The starting design is a 65-residue minibinder with three helices, two of which lie against its target, a peptidyl-tRNA hydrolase from Gamasina (possibly one domain of the protein). Structures and changes in binding alike come from a computational model that assesses predicted interfaces, and none is measured.

Target sequence: MEVLRDASFWTGVSVGVGSCAALGLLCAFRPRIGNFLPLRWFSSTAVRFADRMLGRDTKMVFVVRTDCKMQKGKIAAQCCHAAVMAYKRSVEEESPFLKPWEMSGQPKIVCRVDSGEEMESVGSKARDLGLIVAVVRDAGRTQVVPGTRTVLGIGPGPIELINQCTSQLKLL

Starting binder sequence: QSLALGVKFSDNTVRHYYWYIRFHIKEVEEARQTAIEVLMILFPGVSEEEIVAKVNKVVGEEEAQ

Predicted starting complex, target first:
Amino acid sequence: MEVLRDASFWTGVSVGVGSCAALGLLCAFRPRIGNFLPLRWFSSTAVRFADRMLGRDTKMVFVVRTDCKMQKGKIAAQCCHAAVMAYKRSVEEESPFLKPWEMSGQPKIVCRVDSGEEMESVGSKARDLGLIVAVVRDAGRTQVVPGTRTVLGIGPGPIELINQCTSQLKLL
Amino acid sequence: QSLALGVKFSDNTVRHYYWYIRFHIKEVEEARQTAIEVLMILFPGVSEEEIVAKVNKVVGEEEAQ
């Protein structure tokens, strides 16, 4: 059995380190009945990560197989399908990167690969990084195998993680 | 109440944060401690004990693989 880390680890929070740190400090010091916490100094590393996770440095990436020779209207429809699937997975998995992505205008990038093998490699790497991966399968026409994987939707998630698996790809 | 508006404190959310941190921090124990601190910042209404328990659960899942 391969590593079955759910592709549910994503971040993209780099906006407002100062704002988040101040709010986090105030919230962390907030008195509570029976569990009063003193003012706590968090490591600069933790503050940086918290800021990244609250920020808006997130995106969704689509990986389109050009060897399937889909016409542009079909490509567009398949990418829309991938976006809906990735969104639904993000809601189901309670992804903390969904809201920052929504608040930043849902940035989307479309990339291409030349083969199913390359697409599977990108998808596998994205899953290993804990990213949400949605696979669009097409019913196909008579010359295309039914269930052919045509598009991946990756994310929404932190730009840094998404770039690890997609930055080598050309834009569509 | 959380600083990450609209984000629930849950096993899945903790898993998402841990693996993002783990991508950047090679040492498991450093990643564990950083994740605990991050979650305390983001979810100040959740006790440290509950945060530690969920982070340890996720780390245990990683180690069991």
């Amino acid at each position: 059995m391969e590593v079955l880390r759910d592709a549910s680890f994503w971040t993209g929070v780099s906006v407002g380190v100062g704002s988040c740190a101040a709010l986090g400090l105030l919230c962390a010091f907030r008195p509570r009945i029976g569990n009063f916490l003193p003012l706590r100094w968090f490591s600069s590393t933790a503050v940086r990560f918290a800021d990244r996770m609250l920020g808006r440095d997130t995106k969704m990436v689509f990986v389109v197989r050009t060897d399937c020779k889909m016409q542009k209207g079909k490509i567009a429809a398949q990418c829309c399908h991938a976006a809906v699937m990735a969104y639904k997975r993000s809601v189901e998995e309670e992804s903390p990167f969904l809201k920052p992505w929504e608040m930043s205008g849902q940035p989307k990038i479309v990339c291409r690969v030349d083969s199913g093998e390359e697409m599977e490699s990108v998808g596998s790497k994205a899953r290993d990084l804990g990213l949400i991966v949605a696979v669009v399968r097409d019913a196909g026409r008579t010359q295309v195998v039914p269930g052919t994987r045509t598009v991946l939707g990756i994310g929404p998630g932190p730009i840094e993680l998404i770039n690890q698996c997609t930055s080598q790809l050309k834009l569509l | 109440q959380s600083l990450a508006l609209g984000v629930k404190f849950s096993d899945n959310t903790v898993r998402h944060y841990y693996w993002y941190i783990r991508f950047h921090i090679k040492e498991v124990e450093e990643a564990r401690q950083t994740a605990i601190e991050v979650l305390m910042i983001l979810f100040p209404g959740v006790s440290e004990e509950e945060i530690v328990a969920k982070v340890n659960k996720v780390v245990g899942e990683e180690e069991a693989q």

The binder's first helix runs from the target loop around Glu94 and Pro96 toward target Phe49, Met53 and Leu161. Its second helix covers target Phe42 and the helical face bearing Ala46, Ala50 and Leu54. The binder's N-terminal loop also reaches the target, and its third helix contributes a salt bridge. Each round tests substitutions in the parent, meaning the best design so far.

Round 1 tests Y20Q. Tyr20, in the binder's first helix, rests against target Phe49, Met53, Phe97, Pro158 and Leu161. Carrying Y20Q, the binder is predicted to interact with the target far more weakly than the parent does. The variant has no reliable placement on the target. A smaller, polar glutamine probably cannot replace an aromatic ring among these nonpolar side chains.

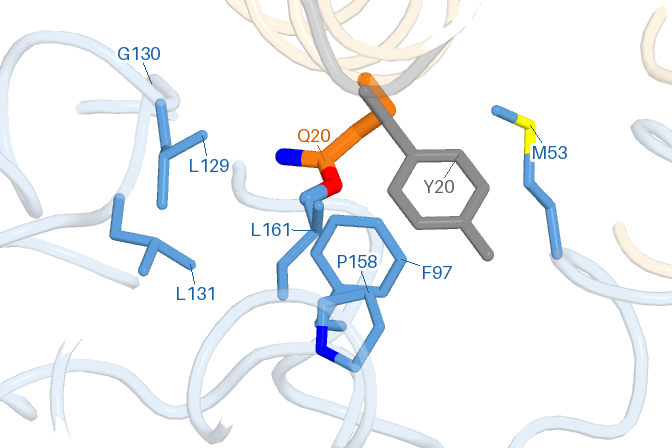
Y20Q near target Met53, Phe97, Pro158 and Leu161, with the old side chain in gray, the new one in orange and target residues in blue. Throughout, dashed lines are the polar contacts of just the one model drawn; the description keeps to bonds found in a majority of the models.

Round 2 makes the substitution L42G in the second helix, where binder Leu42 covers target Ala50, Met53 and Leu54. With L42G, the modelled complex appears much less stable than the parent's. No convincing binding arrangement emerges. Glycine removes the side chain and tends to destabilize helices, so lost packing and a looser helix may both contribute.

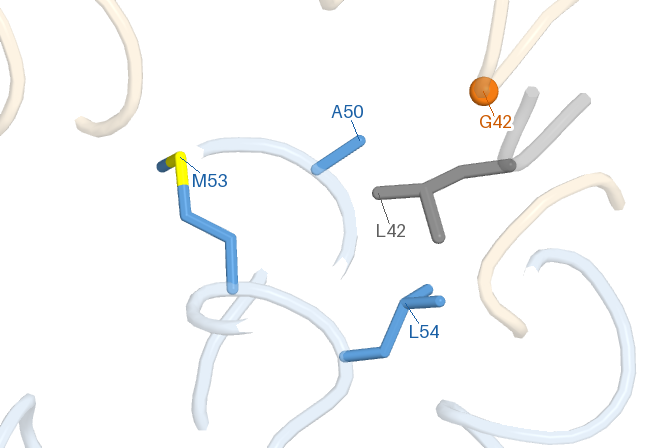
L42G beside target Ala50, Met53 and Leu54.

Round 3 tests V58A. Val58 sits in the binder's third helix and has no persistent contact with the target. V58A is predicted to have essentially no effect on binding. Ala58 also stays out of the interface, which may explain the tolerance. A salt bridge appears between binder Lys8 and target Glu94 without evident benefit, and the parent is kept.

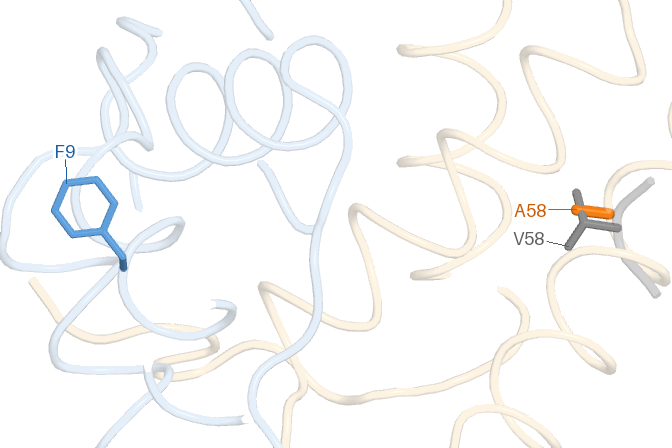
V58A with target Phe9.

Round 4 introduces L3F in the binder's N-terminal loop, where Leu3 touches target Leu54. For the binder carrying L3F, the computed association is on par with the parent's. Phe3 finds no lasting partner, while binder Tyr20 picks up target Glu160. The contact between Leu3 and the target seems dispensable, and the substitution is not retained.

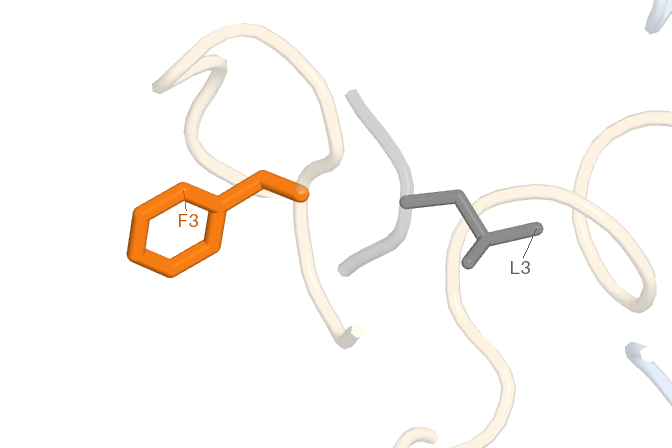
L3F, with the earlier binder overlaid on the new pose and no target residue close enough to be drawn.

Round 5 pairs L3I/E48Q, altering the leucine that touches target Leu54 and the third-helix glutamate that forms a salt bridge with target Arg40. Introducing L3I/E48Q is expected to leave binding intact. Neither new residue keeps a regular target contact. Unless the two effects cancel, both original interactions are probably peripheral, consistent with round 4 for Leu3. The parent stands.

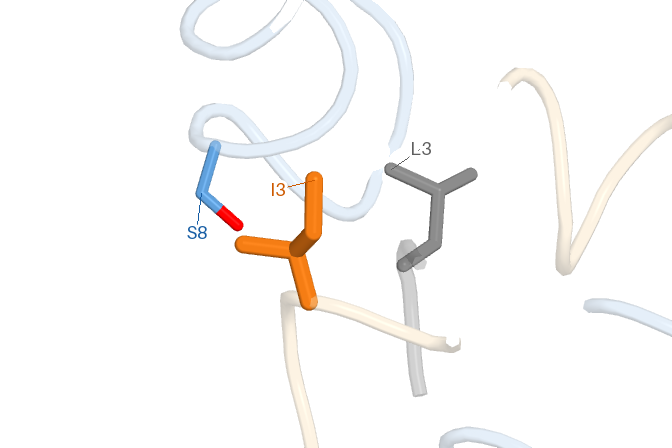
L3I near target Ser8, with the earlier binder overlaid on the new pose.

Round 6 tests I21K. Ile21, in the binder's first helix, lies against target Phe49 and Met53. Carrying I21K, the binder forms a much weaker predicted interaction than the parent. Its position on the target becomes uncertain. The likely cost is placing a charged amine against a nonpolar patch, where it would lose water without gaining an acidic partner.

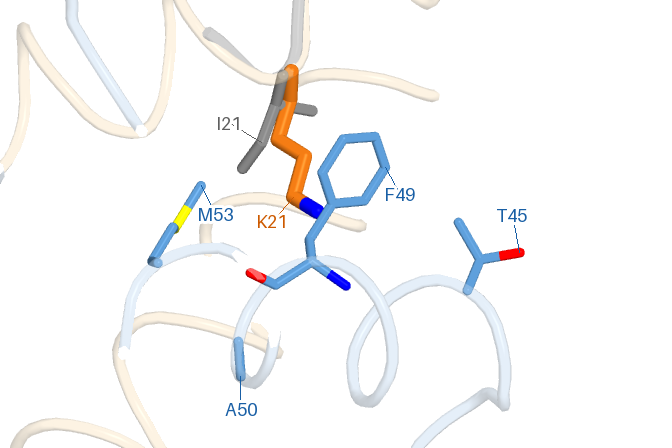
I21K near target Thr45, Phe49, Ala50 and Met53, with the variant overlaid on the earlier pose.

Round 7 combines R15Y/E61A, in the first and third helices. Neither binder Arg15 nor Glu61 contacts the target consistently. The complex carrying R15Y/E61A appears less stable than the parent's in the model. The new residues also lack steady partners, so the contacts do not explain the decline, and it cannot be assigned to either substitution.

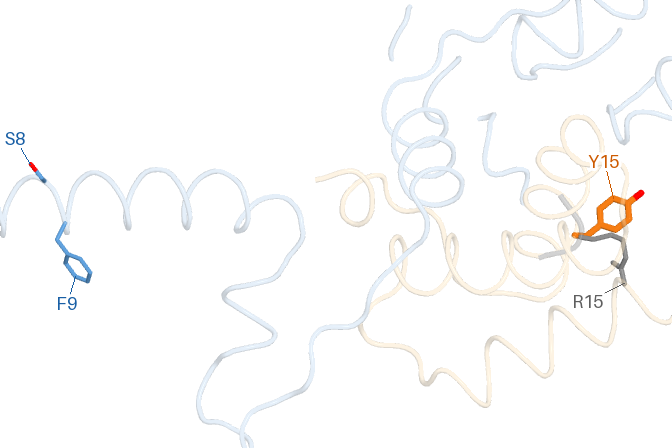
R15Y with target Ser8 and Phe9.

Round 8 tests R15V/H16L, two neighbors in the binder's first helix. Arg15 has no regular target partner, whereas His16 nestles against target Ser95, Pro96 and Ile132. The pair is computed to be strongly unfavorable for binding. The model cannot settle on a bound arrangement. Losing the histidine's fit is a plausible cause, but valine is a poor helix former and Arg15 was also replaced in round 7, so either substitution could be responsible.

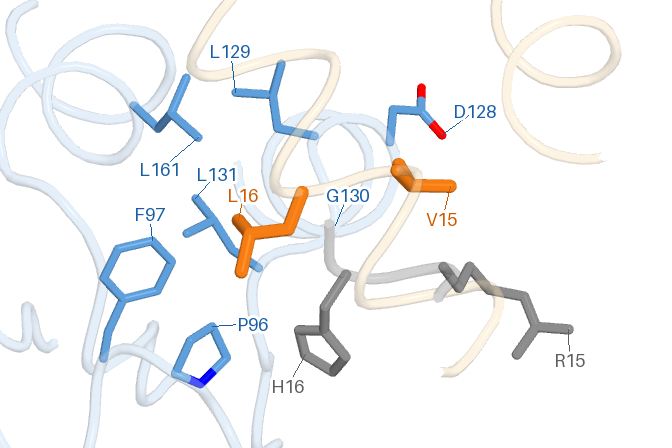
H16L and R15V near target Pro96, Phe97, Leu129 and Gly130.

Round 9 makes the substitutions Y17F/N56R. Binder Tyr17, in the first helix, contacts target Met53 and Pro96, and Asn56, in the third, has no sustained target contact. For the binder carrying Y17F/N56R, predicted association is favored over the parent's, and this design becomes the new parent. Phe17 keeps both partners, and Arg56 remains outside the interface.

The binder's N-terminal loop now engages differently: the Leu3 backbone hydrogen-bonds to target Lys99, Leu5 meets target Pro100 and Val7 reaches target Glu94. Meanwhile, binder Ile21 and Val38 both lose target Met53, and Val38 also loses Ala50. Removing a hydroxyl may suit the nonpolar surroundings of position 17, but neither substitution is tested alone, so the gain belongs to the pair.

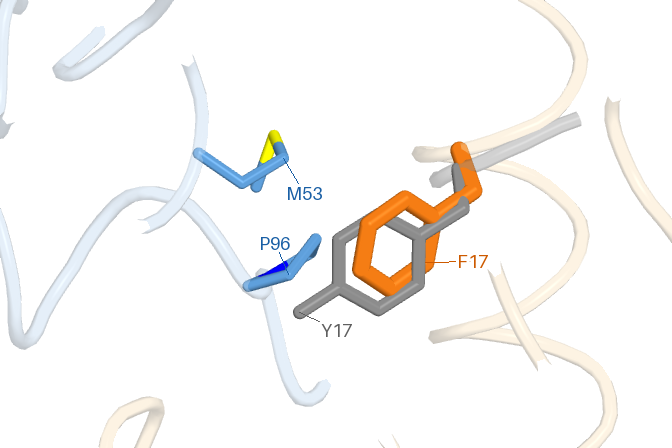
Y17F beside target Met53 and Pro96.

Round 10 tests H16G/M40E. In this parent, binder His16 hydrogen-bonds to target Glu93 as well as touching Ser95, Pro96 and Ile132. Binder Met40, in the second helix, lies along target Arg40 and Phe42. Introducing H16G/M40E is predicted to lower binding sharply. No dependable complex is obtained. Glycine gives up the histidine's side-chain interactions, and glutamate brings a charge beside a target aromatic ring, but their effects cannot be separated.

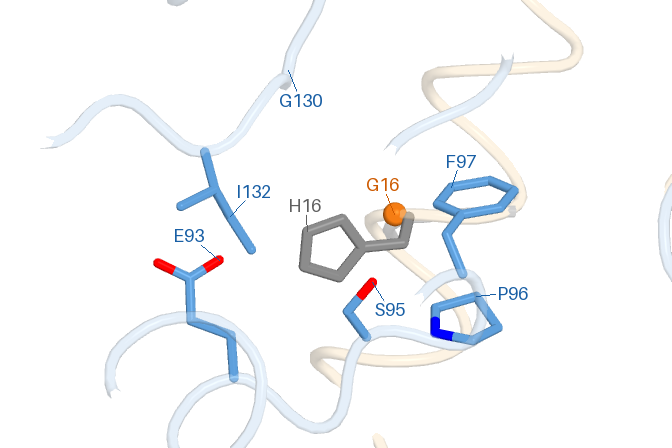
H16G near target Glu93, Ser95, Pro96 and Ile132, with the variant overlaid on the earlier pose.

Round 11 introduces I41M in the second helix, where binder Ile41 sits against target Phe42, Ala46, Val47 and Ala50. Carrying I41M, the binder forms a weaker modelled interaction than the parent. Met41 touches the same residues, so the contacts alone do not account for the difference. A compact, branched isoleucine may fit this surface better than a flexible methionine.

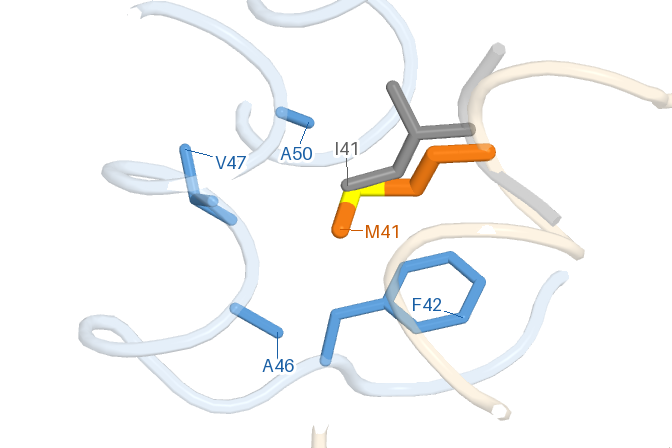
I41M among target Phe42, Ala46, Val47 and Ala50.

Round 12 tests L5N. In the parent, Leu5 of the N-terminal loop lies against target Leu54 and Pro100. With L5N, the computed complex appears far less stable than the parent's. Asn5 only grazes target Lys99. The backbone hydrogen bond from binder Leu3 to that lysine disappears, as do the contacts of binder Val7 with target Glu94 and binder Trp19 with target Leu129. This suggests that the leucine is a nonpolar anchor holding the loop in place.

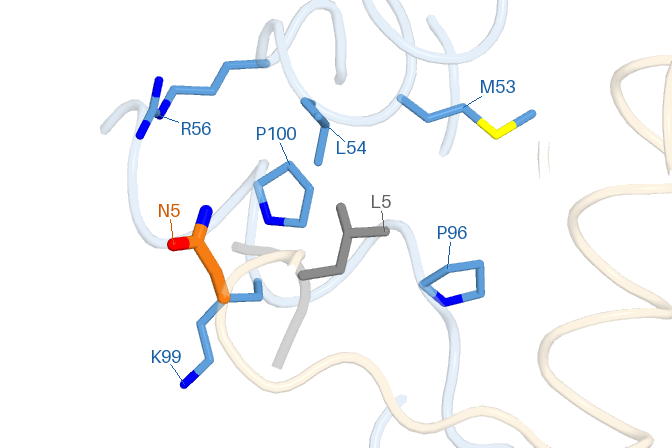
L5N near target Leu54, Lys99 and Pro100.

Round 13 tries L5E, again replacing the leucine that contacts target Leu54 and Pro100. L5E is predicted to be strongly unfavorable for binding. Glu5 makes only glancing contact with target Lys99, despite their opposite charges, and the same Leu3, Val7 and Trp19 interactions are lost. Binder Leu3 regains target Leu54 and binder Val38 regains target Ala50, without making up the deficit. Both a neutral polar and an acidic side chain thus seem poor substitutes for hydrophobic packing here.

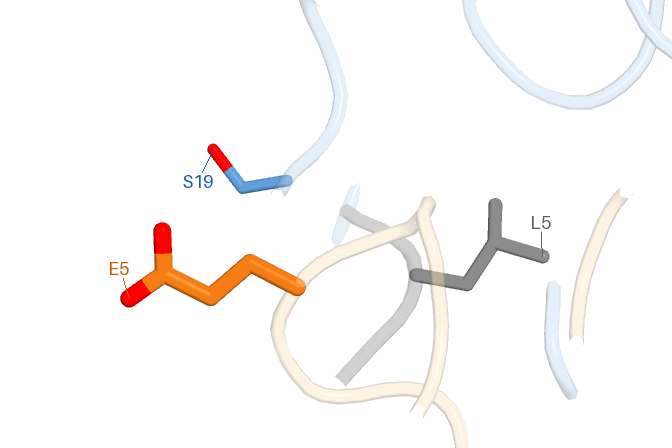
L5E near target Ser19, with the earlier binder overlaid on the new pose.

Round 14 tests L42F, at the second-helix leucine covering target Ala50, Met53 and Leu54. For the binder carrying L42F, modelled association is favored over the parent's, and the substitution is carried forward. Phe42 of the binder keeps the same partners, although binder Thr34 loses target Ala46 and binder Ile41 loses target Val47. The larger ring probably covers this nonpolar patch more fully, which would also fit the result with glycine in round 2.

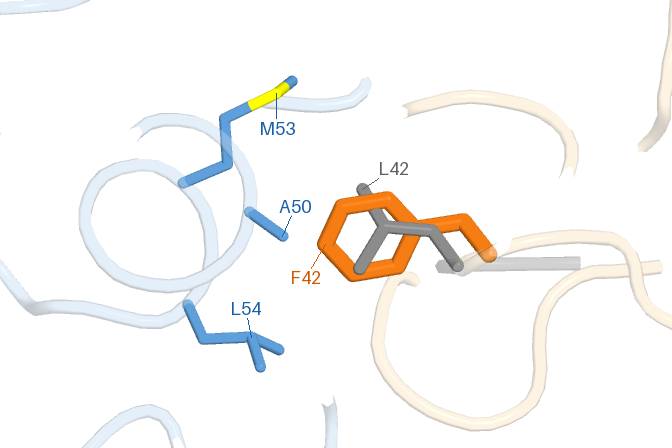
L42F beside target Ala50, Met53 and Leu54.

Round 15 makes the substitution T13F. Thr13, in the binder's first helix, hydrogen-bonds to the backbone of target Glu94. Introducing T13F is expected to lower binding greatly. Phe13 leans on target Pro96 instead, while binder Val7 and Phe17 lose that proline and binder His16 loses target Ser95. New contacts from binder His16 to target Glu93 and binder Val38 to target Ala50 do not compensate. The ring cannot supply the threonine's hydrogen bond and probably crowds its neighbors off the target loop.

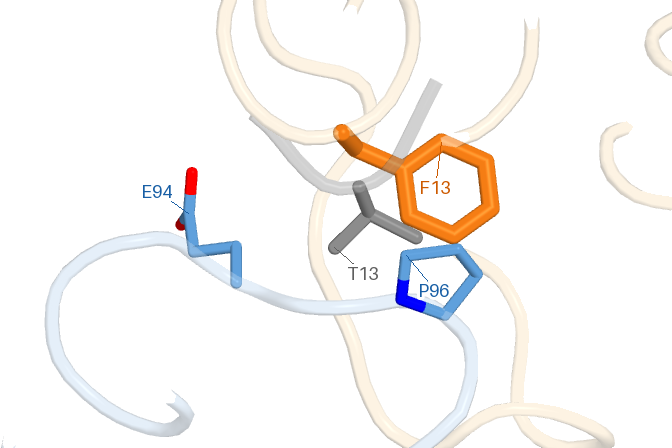
T13F beside target Glu94 and Pro96.

Round 16 combines F23Y/T34V. Binder Phe23, in the first helix, contacts target Leu129, Leu161 and Gln164, and Thr34, in the second, touches target Phe49. Carrying F23Y/T34V, the binder forms a predicted interaction that roughly matches the parent's. Tyr23 keeps its partners and hydrogen-bonds to Gln164, while Val34 adds target Thr45 and Ala46. Binder Tyr20 and His24 also form hydrogen bonds to target Glu160. The extra contacts bring no clear gain, and the parent is kept.

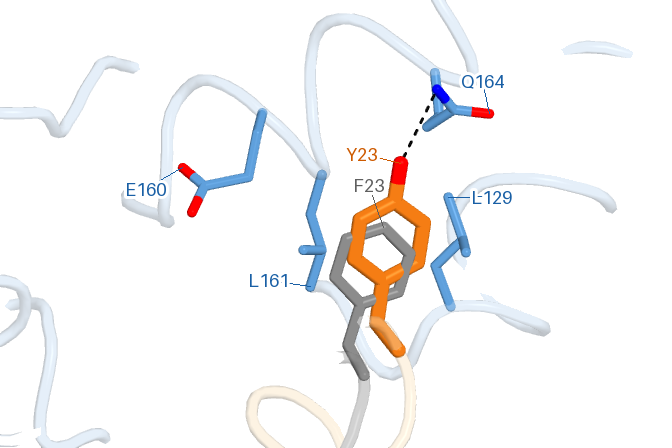
F23Y beside target Leu129, Glu160, Leu161 and Gln164.

Round 17 tests F23Y alone, at the ring lying against target Leu129, Leu161 and Gln164. The modelled complex appears about as stable as the parent's. The same new hydrogen bonds form, Tyr23 also touches target Glu160, and binder Lys8 pairs with target Glu94. These polar interactions may only replace ones otherwise made with water. Comparison with round 16 suggests that T34V also has little effect, and neither substitution is retained.

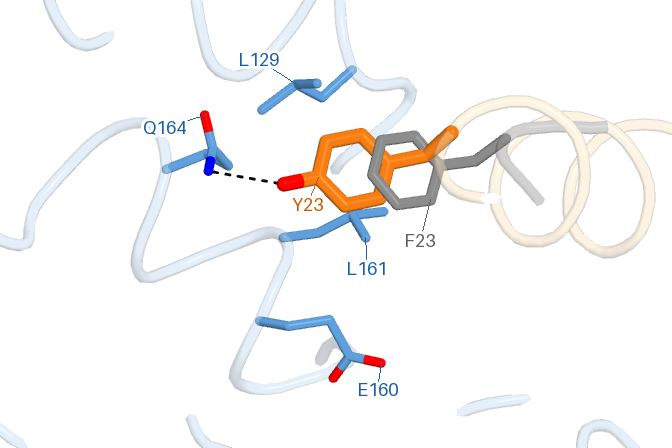
F23Y on its own, with target Leu129, Glu160, Leu161 and Gln164.

Round 18 introduces H16Y, replacing the histidine that hydrogen-bonds to target Glu93 and touches Ser95, Pro96 and Ile132. H16Y is computed to be unfavorable for binding. Tyr16 preserves these interactions and adds packing against target Glu93 and Phe97. However, binder Ser10 loses its hydrogen bond to target Glu94, which bonds to the backbone of binder Lys8 instead. The larger ring may disturb the fit along this loop. A preference for histidine's size and polarity would also agree with the paired substitutions of rounds 8 and 10.

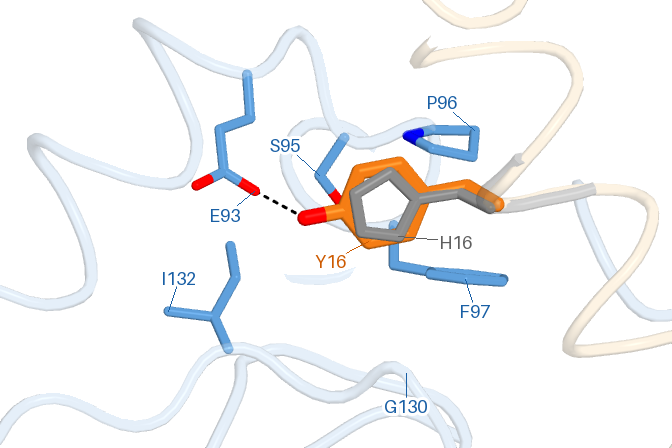
H16Y among target Glu93, Ser95, Pro96, Phe97 and Ile132.

The best design overall is that of round 14, which carries Y17F/L42F/N56R. It is predicted to bind far better than the starting design, and its interface is modelled with confidence.

Final binder sequence: QSLALGVKFSDNTVRHFYWYIRFHIKEVEEARQTAIEVLMIFFPGVSEEEIVAKVRKVVGEEEAQ

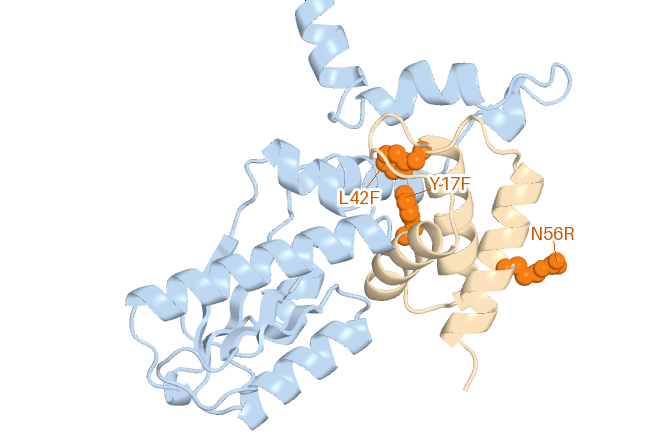
The whole final complex, with the target in pale blue, the binder in pale orange and side chains that differ from the start as orange spheres.

The predictions favor a binder that covers the target's nonpolar surface around Phe49, Ala50, Met53 and Leu54 with well-fitted hydrophobic side chains. On the binder, this means an aromatic tyrosine at 20, a nonpolar residue such as isoleucine at 21, isoleucine over methionine at 41 and phenylalanine over leucine at 42. Leucine at 5 appears to secure the N-terminal loop against target Pro100. Phenylalanine at 17, between target Met53 and Pro96, is supported only together with arginine at 56.

Along the target's Glu93 to Pro96 stretch, the predictions favor modestly sized hydrogen-bonding residues, threonine at binder position 13 and histidine at 16. Binder positions 3, 23, 34, 48 and 58 tolerate the substitutions tried, and extra hydrogen bonds near target Glu160 and Gln164 offer no computed advantage. The changes to avoid are polar or charged side chains at 5, 20 and 21, loss of bulk at 42, and larger rings at 13 and 16.